# Mutating a nanobody against a bacterial response regulatory domain

The target, a bacterial response regulatory domain-containing protein: MAKRVLLVDDSPSVVQAAYDQLEERGYLIDVAYNGAEALNRIEDAVPDLIIMDLEMPKMRGDEAAEKIRANPLWVMIPIIALTAHNPESVGARTSLFNALLIKPFGFDVLLKKVEELIGPAESV

The starting nanobody: DVQLVESGGGLVQPGGSLRLSCAASESISDIYTFAWYRQGPGEQRELVAVILSGGTTLYADSVKGRFTISRDNAKNMVYLLMSNLRPEDTAVYYCNRNGLQPWGQGTQVTVSS

Modelled complex:
């Protein structure tokens, strides 16, 4: 079965670029543009992995991550955080995430982390 | 894919202790989240304890203060130390990585006088 990735970023161009790279590898991609929308998408279809920008309007990614970790049905979903800030400024909340990538990042680095956390997309 | 093998279960009296072990077939990465689940007879599998990649632990209310999850990445092991066991803790216990399949066969814990 194809693995499902929820991609969350408030920048449509970042979303499109990451979407294209992930889809090319065979992942199924759901998209959200803020943390509140991300939570709605998770309720609609539970992803195998979340890639989530921390700096978003309405609801920040770290706020969304806290809600995810508090839900027993979602607590195990791996989360890759994307941020423009150094890890020190994220502080103790880095424990919410399985990996943290600082913008700008190469998509090959992102894709390697995706594969490390949930394996390749291949499923027949 | 990574296989997880549970062991350490057995028959124990109420108030007793057991340590469950989960051996991974491949190296355990720092970025993995692990959990223990349990399934009693005729019940759904339920979450017991989680250890996030950064080391933060979370527990079901029914086991808080009695169970401790830990990990040893160098040995490819995850543990569940169970203390002050009760008959309602009787179940097959499973470990899991990142919420992914497949599940192992589990290890039976039976708490009975």

Residues are numbered sequentially along each chain, without an antibody numbering scheme. The site on the target included a loop stretch bearing Pro72, Val75, Met76 and Pro78, the nearby helical Arg69, a loop carrying Phe97 and Asn98, and the end of a helix with Glu116, Leu117 and Ile118. The nanobody met it with all three CDR loops and framework residue Leu47. Both chains have an Asn98.

All structures and outcomes here were computed, by predicting each complex and assessing its interface, and none was measured. Each mutant was compared with its parent, the best design up to that point.

## Valine in place of Phe34

The binder's Phe34, in CDR1, only grazed the target's Met76. When valine was modeled there, the complex was greatly destabilized. The mutant had no reliable pose. So slight a contact does not explain this, but the ring may have supported the nanobody's own core.

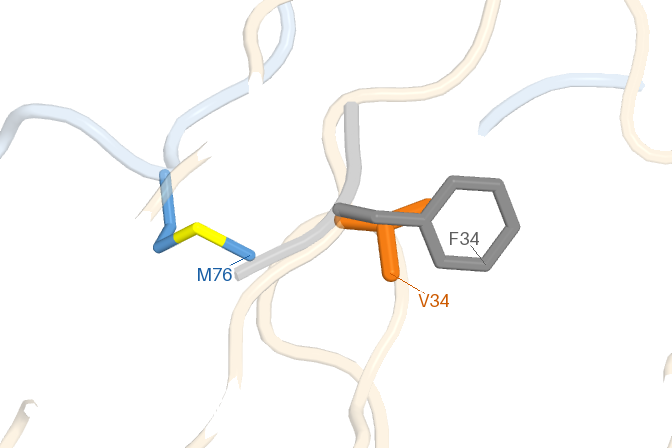
Valine in place of Phe34 near the target's Met76, with the old side chain gray, the new one orange and target residues blue. These views use one predicted model apiece and draw its polar contacts as dashes; only those that persist from model to model count as bonds in the text.

## Lysine in place of Leu52

Leu52, in CDR2, packed against the target's Arg69. With lysine in place, the binder was predicted to fall far short of the parent. No convincing arrangement of the chains emerged. Leucine can lie along the hydrocarbon part of an arginine, whereas lysine probably brought two positive charges together.

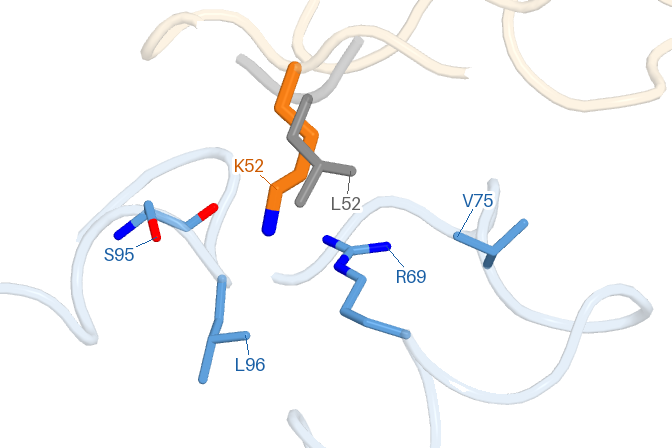
Lysine in place of Leu52, overlaid on the parent's pose, with the target's Arg69, Val75, Ser95 and Leu96.

## Phenylalanine in place of Gly99

Gly99, in CDR3, lay just within reach of the target's Met76. For phenylalanine at this position, predicted binding was much worse. The binder could not be placed with confidence. The ring may have lacked room, or the loop may have needed a backbone shape that glycine adopts most easily.

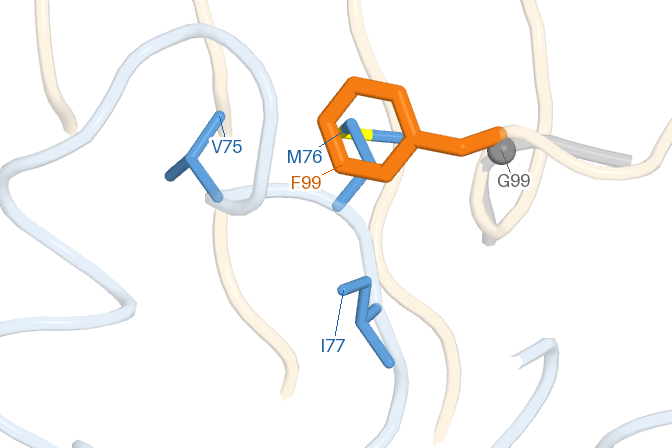
Phenylalanine in place of Gly99, overlaid on the parent's pose, with the target's Val75, Met76 and Ile77.

## Lysine in place of Ile31

Ile31, in CDR1, packed against the target's Asn98, Glu116 and Leu117, and its backbone hydrogen-bonded to that asparagine. Modeling lysine here severely destabilized the complex and left its geometry uncertain. A possible pairing with Glu116 apparently could not replace the packing of a branched, nonpolar side chain.

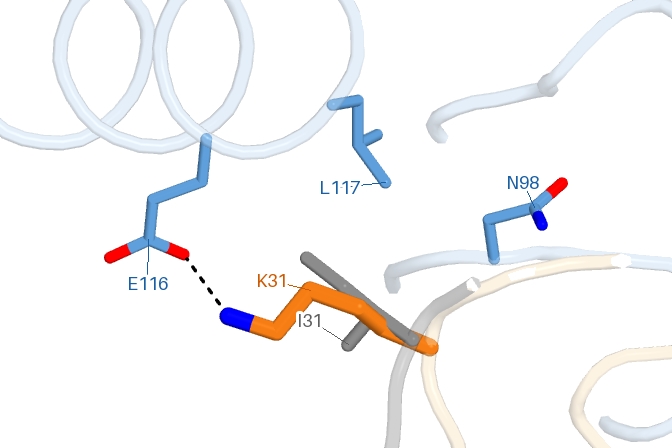
Lysine in place of Ile31, with the target's Asn98, Glu116 and Leu117.

## Arginine in place of Leu100

Leu100, in CDR3, rested against the target's Ile118. Carrying arginine instead, the binder did far worse than the parent in the prediction. It found no dependable pose, perhaps because a charged group, costly to strip of water, had replaced one half of a hydrophobic pair.

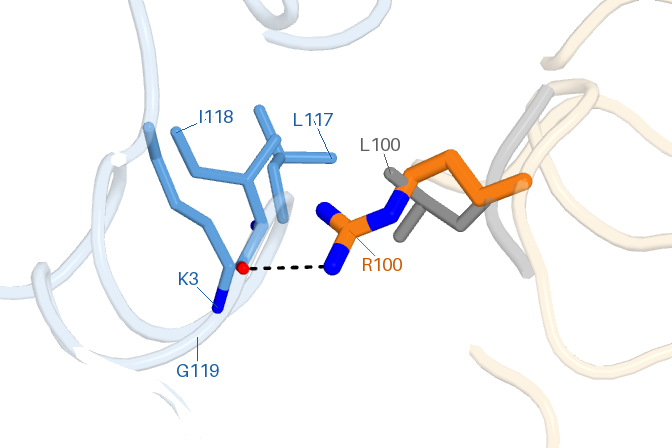
Arginine in place of Leu100, with the target's Lys3, Leu117, Ile118 and Gly119.

## Isoleucine in place of Thr56

Thr56, in CDR2, made marginal contact with the target's Ser95. The computed consequence of isoleucine was a steep decline in binding. No trustworthy complex resulted. The small original contact offers little explanation, though a hydroxyl may suit this polar edge better than added hydrocarbon.

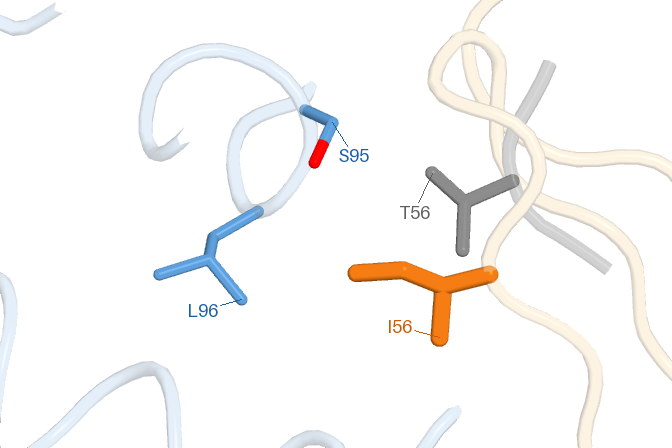
Isoleucine in place of Thr56, with the target's Ser95 and Leu96.

## Methionine in place of Thr33

Thr33, in CDR1, both packed against the target's Met76 and hydrogen-bonded to the target's Asn98. When methionine was modeled, the complex lost much of its stability. Its pose was unresolved. Methionine could not be expected to keep the hydrogen bond, and its length may have crowded the site.

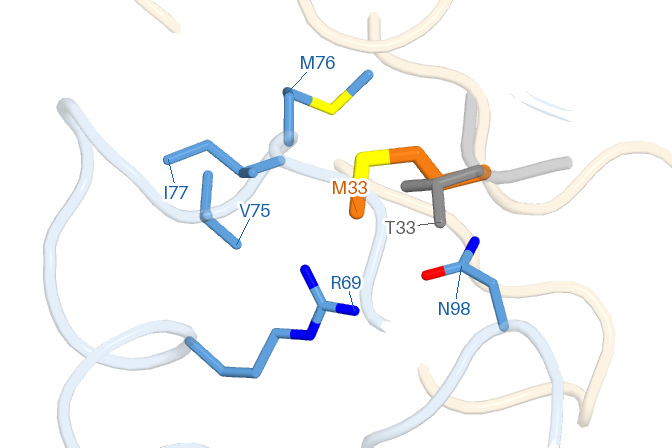
Methionine in place of Thr33, overlaid on the parent's pose, with the target's Arg69, Val75, Met76, Ile77 and Asn98.

## Alanine in place of Gly99

This mutation added just a methyl group where the binder's Gly99 skimmed the target's Met76. With alanine in place, the binder was predicted to underperform the parent. The contact with Met76 stayed faint, and the binder's Tyr32 gained packing against the target's Leu117. These contacts do not explain the decline, but a tight space or a backbone preference for glycine would fit both alanine and the more damaging phenylalanine.

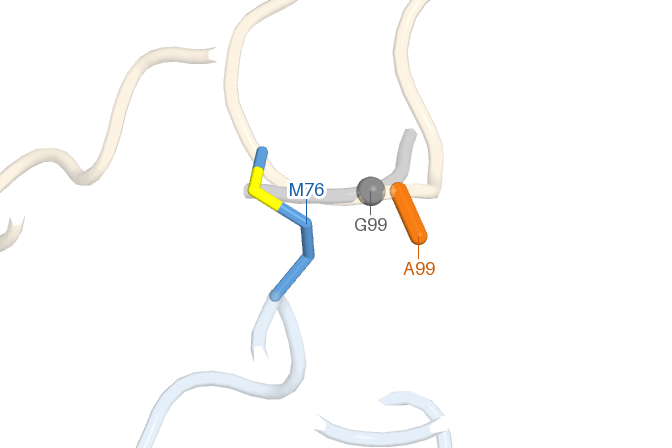
Alanine in place of Gly99, with the target's Met76.

## Arginine in place of Tyr32

Tyr32, in CDR1, hydrogen-bonded to the backbone of the target's Glu116. With arginine, expected binding worsened sharply. The prediction settled on no credible pose. A long, charged side chain may have been hard to accommodate near the target's nonpolar Leu117.

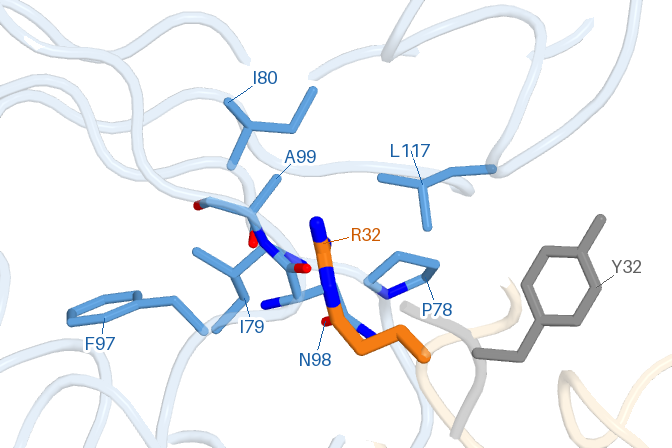
Arginine in place of Tyr32, overlaid on the parent's pose, with target residues including Pro78, Phe97, Asn98 and Leu117.

## Serine in place of Ala35

The binder's Ala35, in CDR1, packed against the target's Met76. Once serine was modeled, the complex was strongly destabilized, and the docking became unreliable. Serine adds only an oxygen, but a hydroxyl buried against methionine may have found no good partner to make up for lost water.

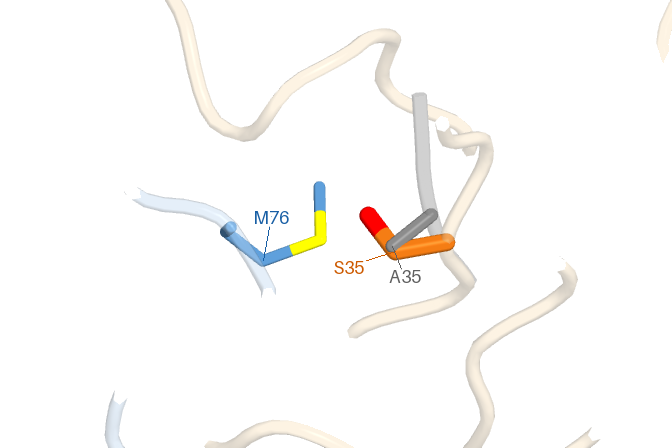
Serine in place of Ala35, with the target's Met76.

## Threonine in place of Tyr32

Here a short, branched side chain replaced the binder's Tyr32, which had reached the backbone of the target's Glu116. With threonine in place, the binder was predicted to outperform the parent, and this mutant became the new parent.

Thr32 gave up the hydrogen bond and only brushed the target's Asn98, while the binder's Ser29 added packing to its existing hydrogen bond with Glu116. A smaller residue probably let CDR1 settle more closely, which would also fit the result with bulky arginine.

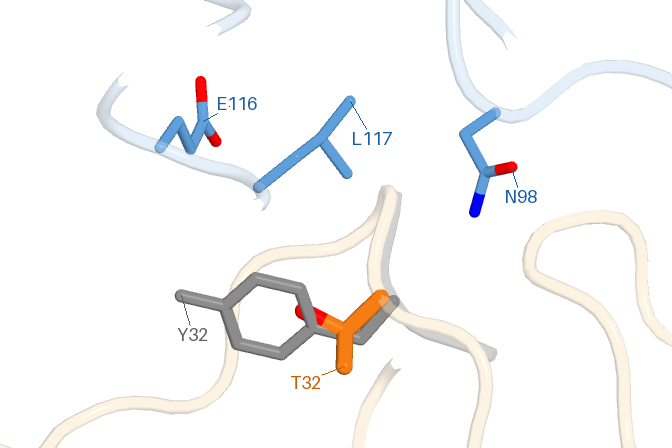
Threonine in place of Tyr32, with the target's Asn98, Glu116 and Leu117.

## Threonine in place of Leu52

In the parent, now carrying Thr32, Leu52 still lay against the target's Arg69. Threonine at position 52 made predicted binding far poorer. No well-defined pose was obtained. Shorter and more polar than leucine, it probably covered too little of the arginine, suggesting that avoiding a positive charge was not enough.

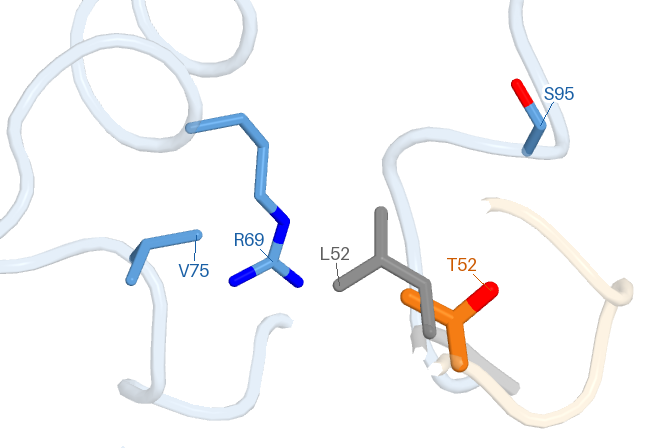
Threonine in place of Leu52, overlaid on the parent's pose, with the target's Arg69, Val75 and Ser95.

## Glutamate in place of Ile31

The binder's Ile31 was nestled among the target's Asn98, Glu116 and Leu117. When glutamate was modeled in its place, the complex was destabilized.

Glu31 kept the backbone hydrogen bond and formed a salt bridge with the target's Lys113, but it lost the packing and sat near the like-charged Glu116. The binder's Ser29 lost both its interactions with Glu116, although Ser53 gained packing against the target's Asn98. Taken with the lysine result, this suggested that nonpolar packing was worth more here than either charge.

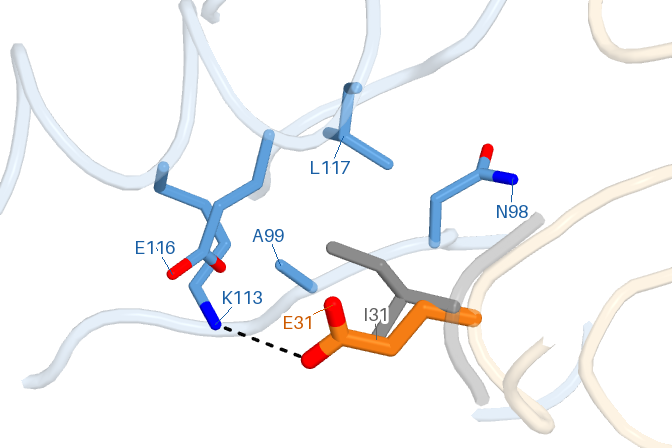
Glutamate in place of Ile31, with the target's Asn98, Ala99, Lys113, Glu116 and Leu117.

## Lysine in place of Ser53

Ser53, in CDR2, hydrogen-bonded to the backbone of the target's Phe97. With lysine there, the binder trailed the parent in the calculation. Lys53 packed against the target's Asn98 but made no such bond. A short hydroxyl side chain seemed better placed for polar contact at this close range.

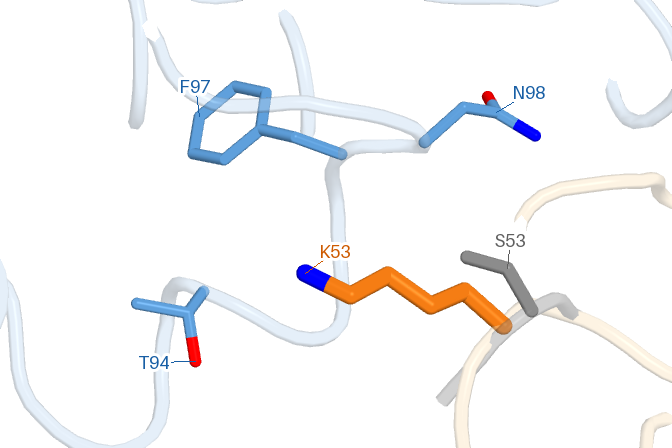
Lysine in place of Ser53, with the target's Thr94, Phe97 and Asn98.

## Isoleucine in place of Leu52

This mutation exchanged the binder's Leu52, the partner of the target's Arg69, for its isomer. Predicted binding worsened, though without the collapse seen for lysine and threonine. Ile52 still packed against Arg69, and the binder's Thr56 gained a hydrogen bond to the target's Ser95. The contacts leave the decline unexplained, but branching closer to the backbone may have spoiled the fit.

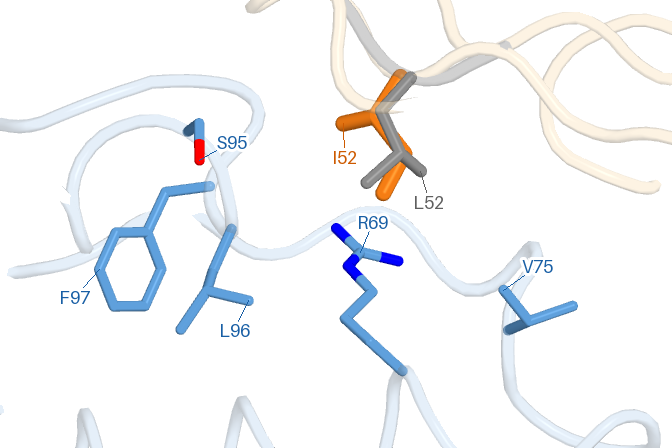
Isoleucine in place of Leu52, with the target's Arg69, Val75, Ser95, Leu96 and Phe97.

## Leucine in place of Gly99

The binder's Gly99 had hardly any contact with the target's Met76. When leucine was modeled there, the complex was heavily destabilized. Leu99 did pack against Met76, so an added hydrophobic contact was no guarantee of improvement. All three replacements were consistent with a position that needed glycine's small size or backbone freedom.

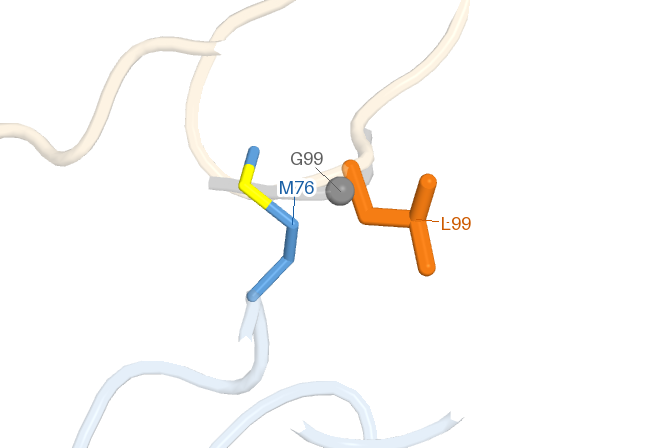
Leucine in place of Gly99, with the target's Met76.

## Asparagine in place of Thr33

The binder's Thr33 linked the target's Met76 and Asn98 through packing and a hydrogen bond, respectively. With asparagine in place, the binder was predicted to surpass the parent, and the mutation was kept.

Asn33 preserved both interactions and added a hydrogen bond to the backbone of Met76. The binder's Ser53 also gained one to the target's Asn98. A compact amide can donate and accept hydrogen bonds, which probably let it serve two partners where methionine could not.

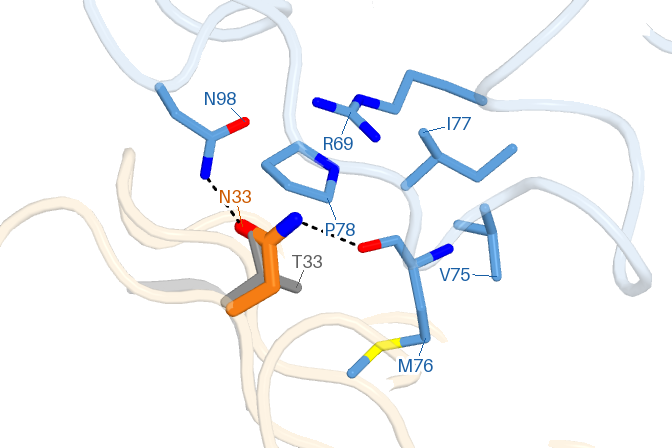
Asparagine in place of Thr33, with the target's Arg69, Val75, Met76, Ile77, Pro78 and Asn98.

## The resulting design

The best design carried threonine in place of Tyr32 and asparagine in place of Thr33. It was predicted to bind far better than the starting nanobody, with a confidently modeled interface.

Its sequence: DVQLVESGGGLVQPGGSLRLSCAASESISDITNFAWYRQGPGEQRELVAVILSGGTTLYADSVKGRFTISRDNAKNMVYLLMSNLRPEDTAVYYCNRNGLQPWGQGTQVTVSS

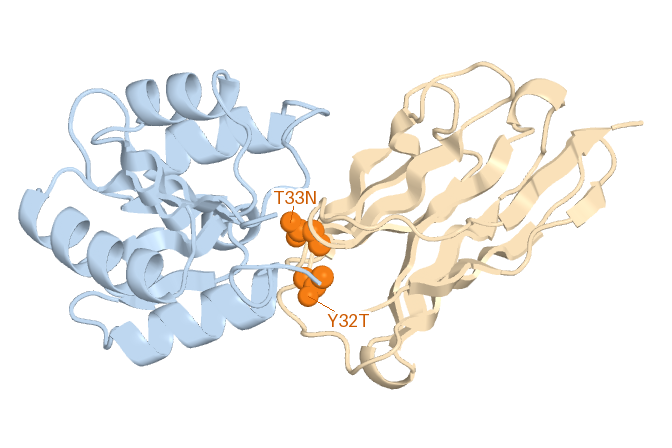
The final complex, with the target pale blue, the binder pale orange and the side chains of Thr32 and Asn33 as orange spheres.

## What this target wants from a binder

The predictions favored close-fitting nonpolar side chains at several binder positions: isoleucine at 31 against the target's Asn98, Glu116 and Leu117, alanine at 35 against Met76, leucine at 52 along Arg69, and leucine at 100 against Ile118 and, in the final model, Asp48.

Between these, they favored short polar residues. The binder's Asn33 bridged the target's Met76 backbone and Asn98, Ser53 bonded to that same asparagine, and Ser29 engaged Glu116. Position 32 did best with compact threonine, even at the cost of a hydrogen bond.

Other contacts were present but untested by mutation. The binder's Leu47 packed against the target's Pro72, and Val50 against Val75 and Met76. The binder's Arg97 and Asn98 bonded to the backbone of the target's Leu117, with the asparagine also packing against Pro78.

The predictions argued against new charges at binder positions 31, 32, 52, 53 and 100, a hydroxyl at 35, a long nonpolar side chain at 33, and each side chain tried at 99. They also favored keeping Phe34 and Thr56, which, like Gly99, scarcely met the target yet were costly to replace.